The target is a lipid/polyisoprenoid-binding YceI-like domain-containing protein from Gammaproteobacteria: MRKTQLFSALALAGGLALSNSAFAEVKEYKVDPTHSFVMFSISHLGFSFVEGRFNELSGEFTYDSDNPANSDITMRVNTASIDSNHAERDRHLRASDYLHVSRHPEATFTTTRFEPNGDDGILHGDLTLYGTTQPIEVDVKFVGAGEDPWGGYRRGYVGTTTITLSDFGMNFQLGPDAETTDLRFVIEGIRQ

The starting nanobody, numbered sequentially along its chain, was: QVQLVESGGALVQPGGSLRLSCAASGFTLSTYTMRWYRQAPGKEREWVAGIRKRNGSTSYEDSVKGRFTISRDDARNTVYLQMNSLKPEDTAVYYCAASPGPSLLNEDDEDYWGQGTQVTVSS

Predicted starting complex, target first:
């Protein structure tokens, strides 16, 4: 009785090869703008720091638990939503001498590569800011994930990086130690 | 300047096959999630298939699953839709679209659209 061995071997080989790949599950998340923050810190004349943020943001990301390197994020901020806790400074920052938000209404980040390190990693992507696109690296730390009290599932990360303003053509003459700014991202997503 | 140009639309008989092409210029196609949509006369545009940026995973609308295949040729900067076992209800203008985000099913936020190519399935 030969037929049963051939049939069983073919089915098992096909199932094993495809079942591991077929059970890998990429989860899609929409960024929750009420629990997410895009923040910056820049030196004030070498004496202290101006801390600010962009209040209007959106984005989406995927998380691939079986192959974390496939994980991917795209973020957008409305540059007019800049908030440095000083209304007159924010008006100047929006104006043509600085961010020129009427010409550059959106800043964006799109993933080009992710290097996982456990739950954390190095996120490579293209930052478009002030009309210029530059590759940047973001240090990503996983915060947590789980069911929320509203029947959804949430996942959160913190990202940090430092950018050089002149790389984006932002030659604003901001004084000592203001050639760079530190960026901090708090991103919480709702699984779709 | 970014452009998406579809081609390959034709008149075919039921049960026939076509391959649509969408040539991209002005961006690297693998950095965008690419989607095919279709719009029949008098109907809303509907999503048909998508191929995710970077890793190239795919998803399909239920009525085309098993009949249509989306693929990407990075060297030619072109996305394809292979359409087999065509039915009269597949008659539509087919559009390709591009988004920098990783979602396959989100029709919002398409950055770029092609002009469309007509597919007609009729005996």
């Amino acid at each position: 009785m030969r037929k049963t061995q051939l049939f069983s071997a073919l089915a098992l080989a096909g199932g094993l090869a495809l079942s591991n790949s077929a059970f890998a599950e990429v989860k899609e998340y929409k960024v929750d703008p009420t629990h997410s923050f895009v923040m910056f810190s820049i030196s004030h004349l070498g004496f202290s720091f101006v801390e600010g943020r962009f209040n209007e943001l959106s984005g989406e990301f995927t998380y691939d638990s079986d192959n974390p390197a496939n994980s991917d994020i795209t973020m957008r901020v409305n540059t007019a939503s800049i908030d440095s806790n000083h209304a007159e400074r924010d008006r100047h920052l929006r104006a043509s001498d600085y961010l020129h938000v009427s010409r550059h209404p959106e800043a964006t980040f799109t993933t080009t590569r992710f290097e996982p390190n456990g739950d954390d990693g190095i996120l490579h992507g293209d930052l478009t800011l002030y009309g210029t696109t530059q590759p940047i690296e973001v240090d990503v730390k996983f915060v947590g994930a789980g069911e929320d009290p509203w029947g959804g599932y949430r996942r959160g990360y913190v990202g940090t990086t430092t950018i050089t303003l002149s790389d984006f053509g932002m030659n604003f003459q901001l004084g000592p130690d203001a050639e760079t700014t530190d960026l901090r991202f708090v991103i919480e997503g709702i699984r779709q | 300047q970014v452009q998406l140009v579809e081609s390959g639309g034709a008149l075919v008989q039921p049960g026939g096959s076509l391959r649509l092409s969408c040539a991209a210029s002005g961006f690297t196609l693998s950095t965008y999630t690419m989607r095919w949509y279709r719009q029949a006369p008098g109907k809303e545009r509907e999503w048909v298939a998508g191929i995710r940026k970077r890793n190239g995973s795919t998803s399909y609308e239920d009525s085309v699953k098993g009949r249509f295949t989306i693929s990407r040729d990075d060297a030619r900067n072109t996305v394809y839709l292979q359409m087999n076992s065509l039915k009269p209800e597949d008659t539509a203008v087919y559009y390709c679209a591009a988004s920098p985000g990783p979602s396959l099913l989100n029709e919002d936020d398409e950055d770029y659209w092609g002009q469309g190519t007509q597919v007609t399935v009729s005996s």

Every structure and outcome here was computed by a predictive model, and none was confirmed by experiment.

## Mutant 1: R54G and S103D

In the nanobody's CDR2, R54 formed a salt bridge with target D72, hydrogen-bonded to the target backbone at A69 and S71, and rested against target T112. In CDR3, S103 hydrogen-bonded to target E28 and, through its backbone, to target E60. The mutant carrying R54G and S103D scored far below the starting design, which remained the template for further substitutions.

No reliable complex was predicted. Glycine removes the charge that paired with target D72, and aspartate brings a negative charge toward the target's glutamates, so either could have been responsible.

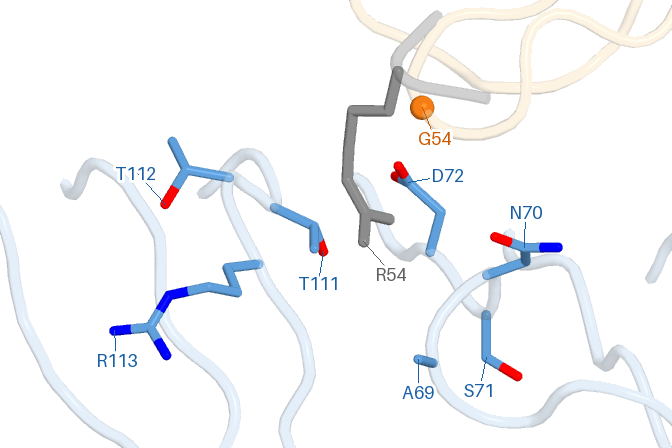
R54G overlaid on the template's pose near target A69, S71, D72 and T112, with the old side chain gray, the new residue orange and target residues blue. Only one of the repeated predictions is pictured each time, with dashes for its possible hydrogen bonds; a bond that most other predictions lack is treated as absent in the text.

## Mutant 2: R54T

R54T changed only the arginine that reached target D72 and the nearby backbone. Computed binding went down sharply, and the nanobody could not be placed with confidence. Threonine can form hydrogen bonds but is short and neutral, which suggests that this position depends on arginine's reach, its charge or both.

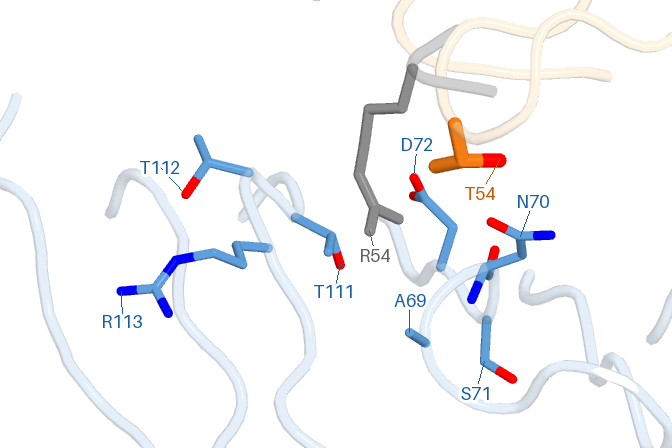
R54T overlaid on the template's pose, beside target A69, S71, D72 and T112.

## Mutant 3: R54N and P102I

R54N replaced the same arginine, while P102I replaced a CDR3 proline nestled against target E60, F61, T62 and D72. This mutant was a far poorer predicted binder, with no dependable binding geometry. Asparagine cannot keep the salt bridge, and isoleucine lacks the ring that restrains the loop's backbone. Both losses may have contributed.

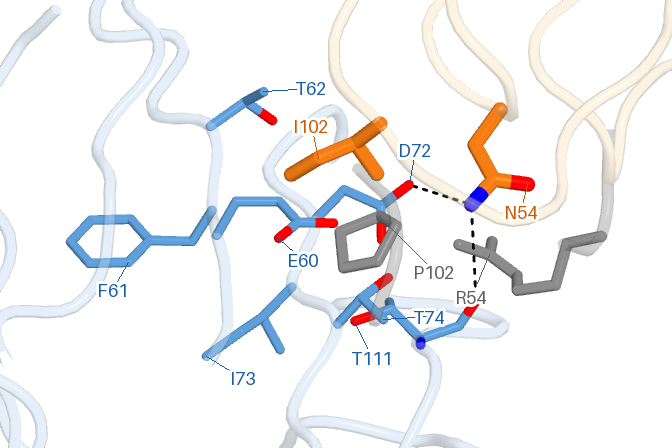
P102I and R54N, shown with target E60, F61, T62, D72 and T111.

## Mutant 4: K53R and P100R

K53R altered a CDR2 lysine that lay against target D72, formed a salt bridge with it and hydrogen-bonded to the backbone of target T111. P100R altered a CDR3 proline whose backbone bonded to target T74. The pair came out ahead in the prediction, and this mutant became the template.

R53 kept the salt bridge and the hydrogen bond. R100 kept its backbone bond and gained a salt bridge with target E106, although it sat near the positive charge of target R76. Elsewhere, binder R54 lost its bond to target A69, and binder N55 its contact with target N70. The new charge pair may have helped, as may arginine's broader hydrogen-bonding group at position 53, but their effects could not be separated.

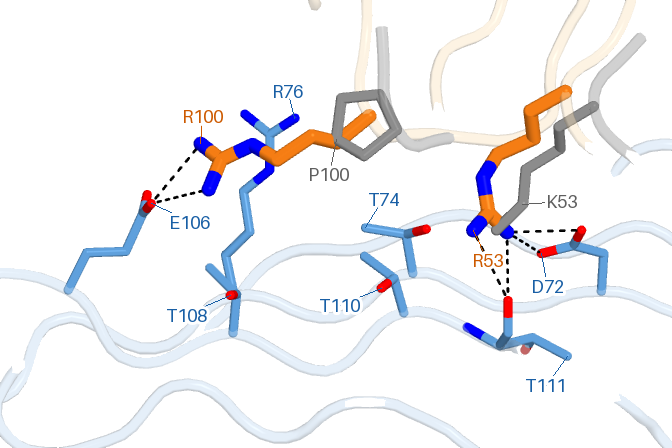
K53R and P100R, shown with target D72, T74, R76, E106 and T111.

## Mutant 5: P102W

P102W put the largest side chain in place of the proline seated on target E60, F61, T62 and D72. The substitution was predicted to be strongly deleterious, and no credible pose emerged. Proline probably fits closely against these target strands while holding CDR3 in shape, and tryptophan could upset both roles.

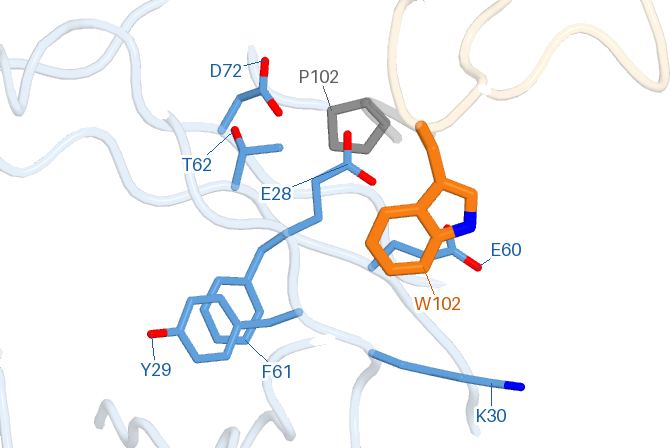
P102W, shown with target E28, K30, E60, F61, T62 and D72.

## Mutant 6: R52K and N106S

R52K exchanged the CDR2 arginine that formed a salt bridge with target E28, and N106S shortened a CDR3 residue hydrogen-bonded to target E60. The mutant scored far below the template, and its placement was uncertain. Both changes look conservative, but lysine lacks arginine's flat, branched tip and serine has less reach than asparagine. Keeping charge and polarity was apparently not enough.

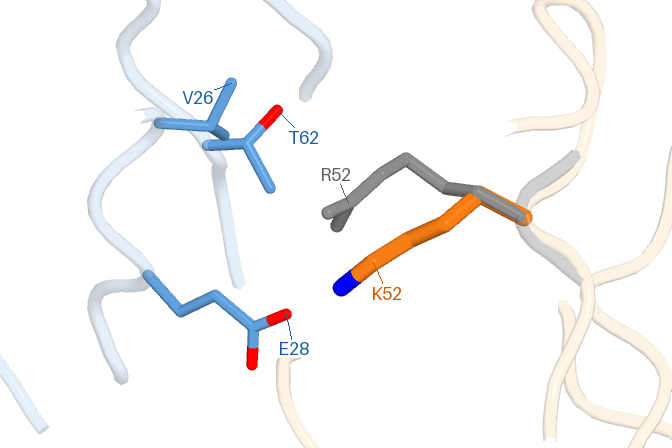
R52K overlaid on the template's pose, beside target V26, E28 and T62.

## Mutant 7: R100T and D111I

R100T removed the arginine that paired with target E106 and lay near target R76. D111I removed a CDR3 aspartate that formed a salt bridge with that same R76. Computed binding went down steeply, leaving no trustworthy complex to inspect. Any relief of repulsion at position 100 seems to have been outweighed, perhaps by the loss of the salt bridges.

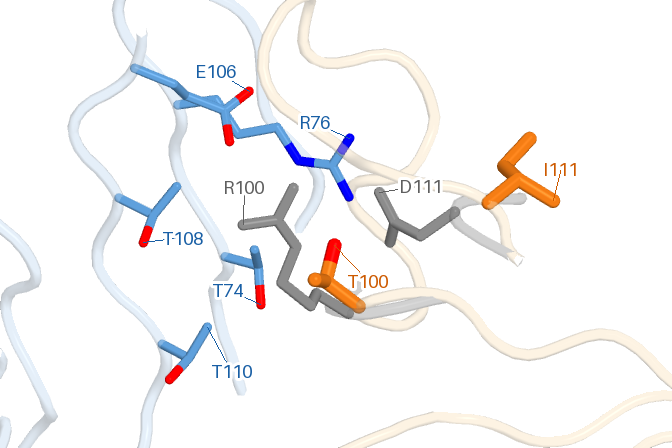
R100T and D111I overlaid on the template's pose, near target T74, R76 and E106.

## Mutant 8: R53N and R54Q

R53N and R54Q turned neighboring arginines into neutral amides. Both had paired with target D72, while R53 bonded to the backbone of target T111 and R54 leaned on that residue. The mutant came out far behind in the prediction, without a well-defined pose. Amides can still donate hydrogen bonds, but they probably could not replace the long, positive side chains around target D72.

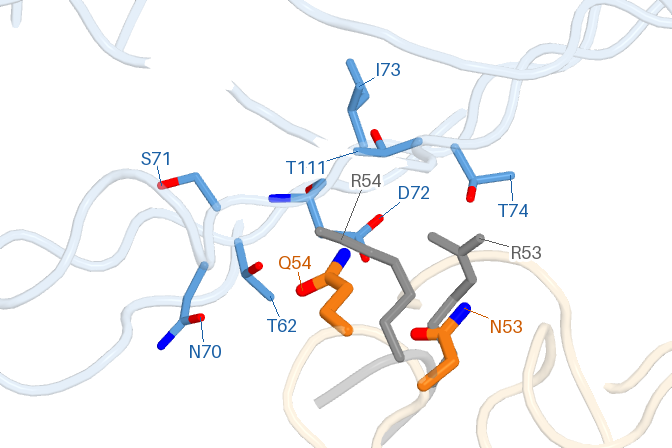
R53N and R54Q overlaid on the template's pose, near target S71, D72 and T111.

## Mutant 9: R53L and P102V

R53L replaced an arginine that engaged target D72 and T111, and P102V replaced the proline lying across target E60, F61, T62 and D72. Together they were predicted to be highly deleterious, and no contacts could be assigned reliably. Leucine's side chain offers neither charge nor hydrogen bonds, while valine, though close to proline in size, may have loosened the loop.

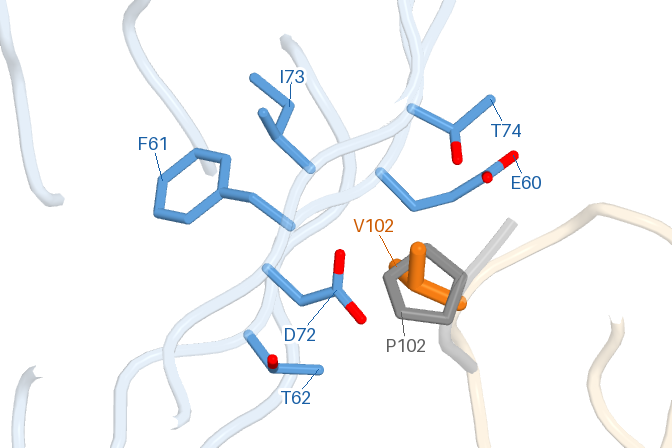
P102V, shown with target E60, F61, T62 and D72.

## Mutant 10: R100H and S103T

R100H changed the residue that bonded to target T74 and paired with target E106. S103T added a methyl group to the serine that bonded to target E28 and E60. The result was a much poorer predicted binder that could not be positioned convincingly. Histidine, shorter and mostly neutral, may have lost the salt bridge, or threonine's branch may have crowded the interface.

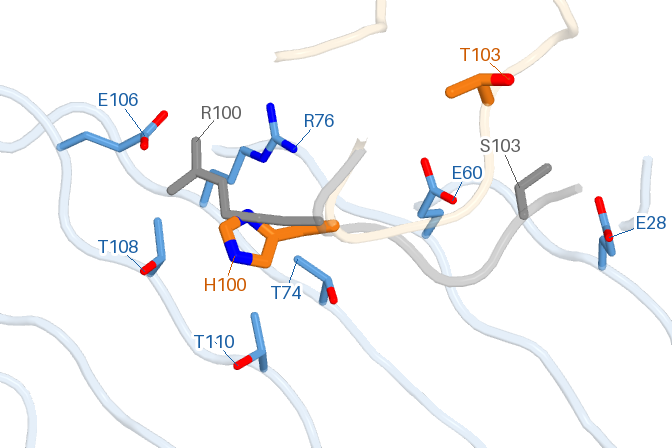
S103T and R100H overlaid on the template's pose, near target E28, E60, T74, R76 and E106.

## Mutant 11: R52L and N106R

R52L took away the positive partner of target E28, while N106R placed a positive charge on the residue that bonded to target E60. This mutant scored far below the template and gave no reliable complex. Net charge was unchanged, which suggests that the placement and shape of charged groups matter on this acidic surface.

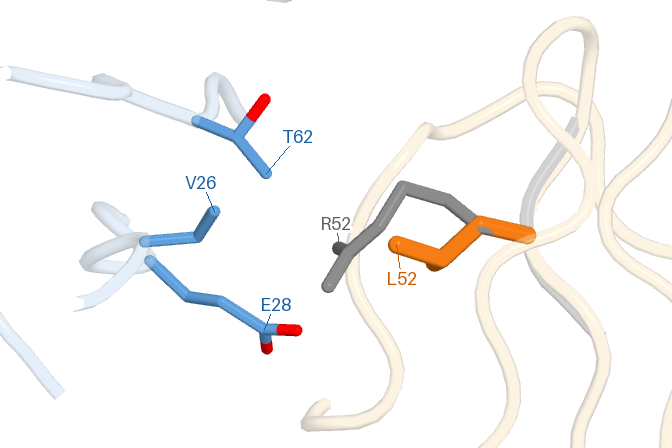
R52L overlaid on the template's pose, beside target V26, E28 and T62.

## Mutant 12: R100P and D109W

R100P restored the original proline in place of the arginine near target R76 and E106. D109W replaced a CDR3 aspartate that sat close to the similarly charged target E60. Computed binding went up, and this mutant became the template, with K53R still in place.

P100 kept the backbone bond to target T74 and now rested against target R76. W109 spread over target G59, E60, T74 and R76. The pair gave up the salt bridge to target E106 but removed like-charge encounters at both positions. Tryptophan plausibly suits this spot because target G59, having no side chain, leaves room for a broad ring to lie on the sheet. How much each substitution contributed was not established.

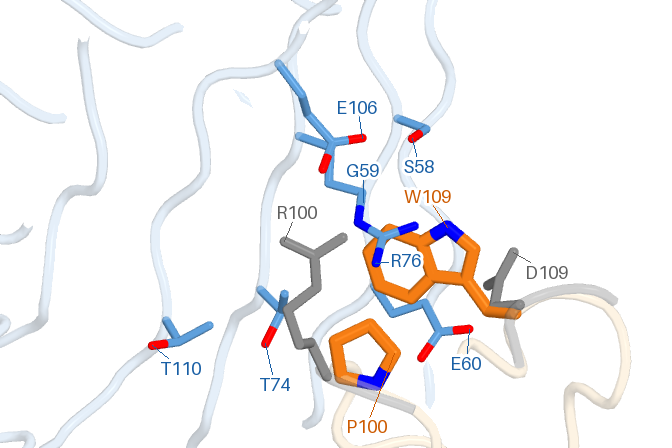
D109W and R100P, shown with target G59, E60, T74, R76 and E106.

## Mutant 13: R52I and L104V

R52I and L104V both altered partners of target E28, which R52 held through a salt bridge and L104 through a backbone hydrogen bond. The mutant came out far behind in the prediction, with no convincing pose. Valine can in principle keep a backbone bond, so the lost salt bridge is the likelier cause, although a change in loop shape cannot be excluded.

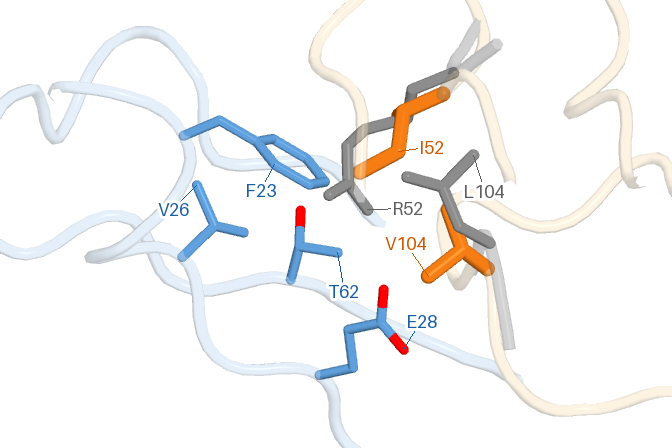
R52I and L104V, shown with target F23, V26, E28 and T62.

## Mutant 14: R52K and S103T

R52K and S103T, each tried earlier with another partner, modified the arginine paired with target E28 and the serine bonded to target E28 and E60. The combination was predicted to be severely deleterious, and the complex was left unresolved. The charge and the hydroxyl both survived, so this polar network may demand precise geometry. Neither substitution was tested alone, however.

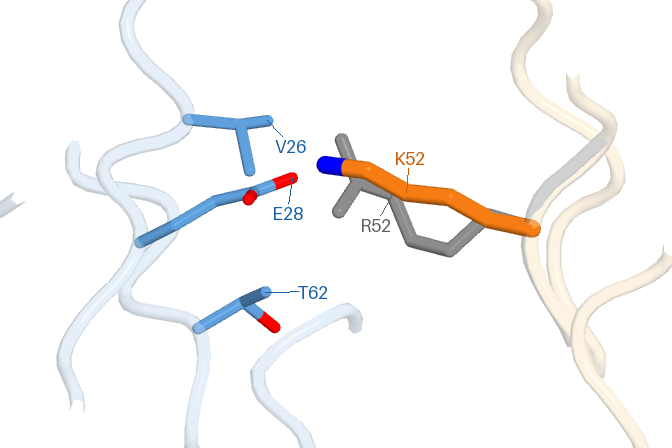
R52K overlaid on the template's pose, with target V26, E28 and T62.

## Mutant 15: R54Y

R54Y replaced an arginine that, in this template, paired with target D72, lay against target D72 and T111, and bonded to the target backbone at S71 and T112. Computed binding went down markedly, and no dependable pose was found. Tyrosine fared poorly just as the much smaller threonine had, so bulk alone seems no substitute for a flexible, positive hydrogen-bond donor.

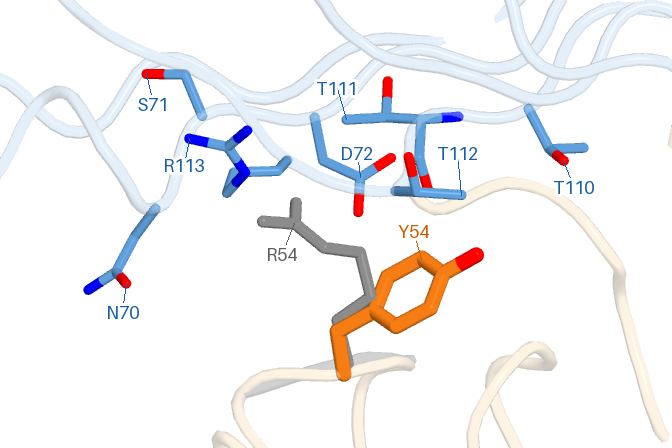
R54Y overlaid on the template's pose, beside target S71, D72, T111 and T112.

## Mutant 16: W109Y

W109Y put a smaller aromatic residue in place of the tryptophan covering target G59, E60, T74 and R76. It scored below the template, so tryptophan stayed.

Y109 still met target R76 and now touched target S58, but it no longer covered the rest of the patch. This single substitution supports a contribution from the tryptophan itself, probably because its fused rings span more of the sheet.

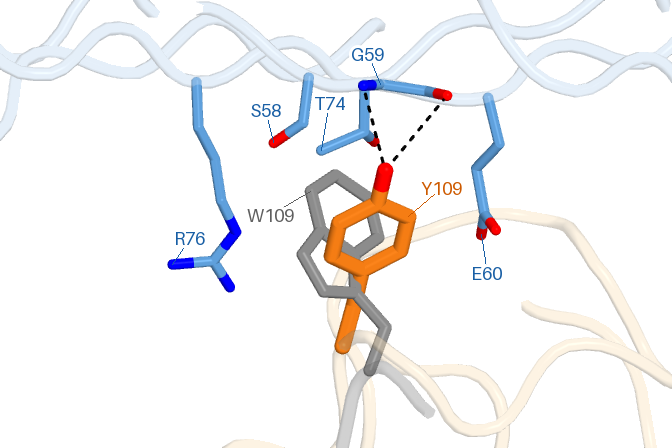
W109Y, shown with target S58, G59, E60, T74 and R76.

## Mutant 17: R54N and N106D

R54N again removed an arginine paired with target D72, while N106D gave a negative charge to the residue that touched and hydrogen-bonded to target E60. The mutant was a far poorer predicted binder, with no reliable placement. Losing R54 had been enough for a large drop before, and repulsion between binder D106 and target E60 may have added to it.

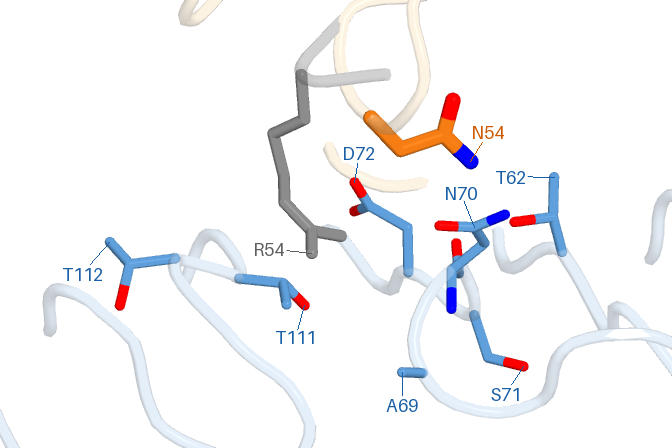
R54N overlaid on the template's pose, near target S71, D72, T111 and T112.

## Mutant 18: L105N

L105N replaced a CDR3 leucine that lay against target E28 and bonded to it through its own backbone. The substitution was predicted to be beneficial and was kept.

N105 made only glancing contact with target E28, so the contacts do not explain the gain. A polar residue may be better suited to a solvent-facing position or may favor a useful loop shape, but both ideas are conjecture.

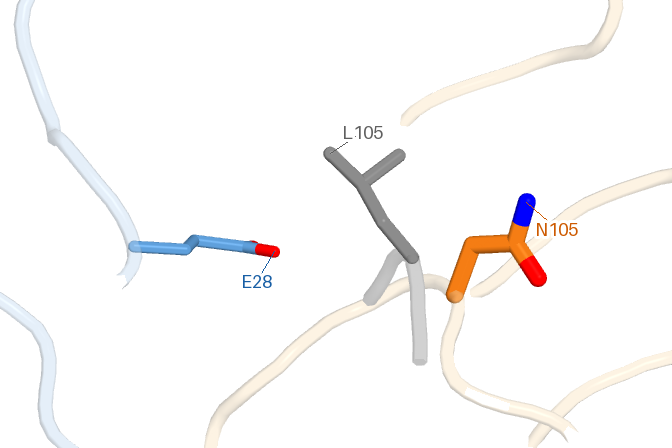
L105N, shown with target E28.

## What the predictions favor

The best design overall was mutant 18, which scored far above the starting nanobody and differed from it by K53R, L105N and D109W: QVQLVESGGALVQPGGSLRLSCAASGFTLSTYTMRWYRQAPGKEREWVAGIRRRNGSTSYEDSVKGRFTISRDDARNTVYLQMNSLKPEDTAVYYCAASPGPSLNNEDWEDYWGQGTQVTVSS

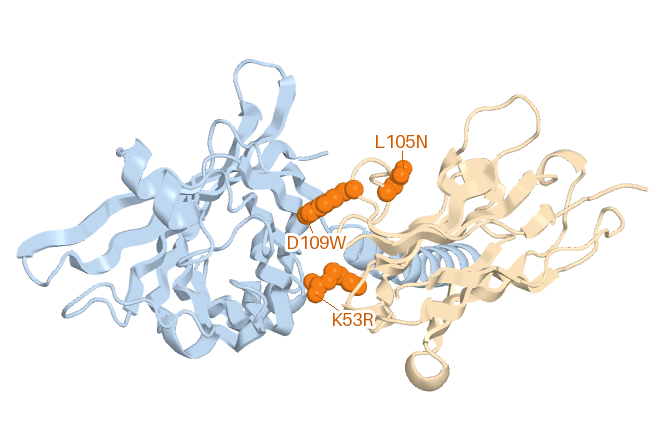
The final complex, with the target pale blue, the nanobody pale orange and the side chains that differ from the start as orange spheres.

The modelled site lies mostly on target strands bearing the acidic E28, E60 and D72. Against them, the predictions favor arginines in CDR2, with R52 facing target E28, and R53 and R54 engaging target D72 and the backbone around target T111 and T112. The evidence is firmest for R54, which was replaced on its own. Lysine made similar contacts at binder position 53.

In CDR3, they favor a compact proline at 102 and a broad tryptophan at 109, both supported by single substitutions. Less direct evidence supports keeping the small, polar S103 and N106 beside target E60, and the acidic D111 opposite target R76. Binder P100 and L104 supply backbone bonds to target T74 and E28, respectively, while position 105 prefers asparagine to leucine despite making little contact.

The predictions argue against neutralizing the CDR2 arginines, adding bulk at binder position 102 or shrinking the ring at 109. More tentatively, they also disfavor acidic side chains near target E28 and E60, and even conservative exchanges among the binder's polar partners of those glutamates.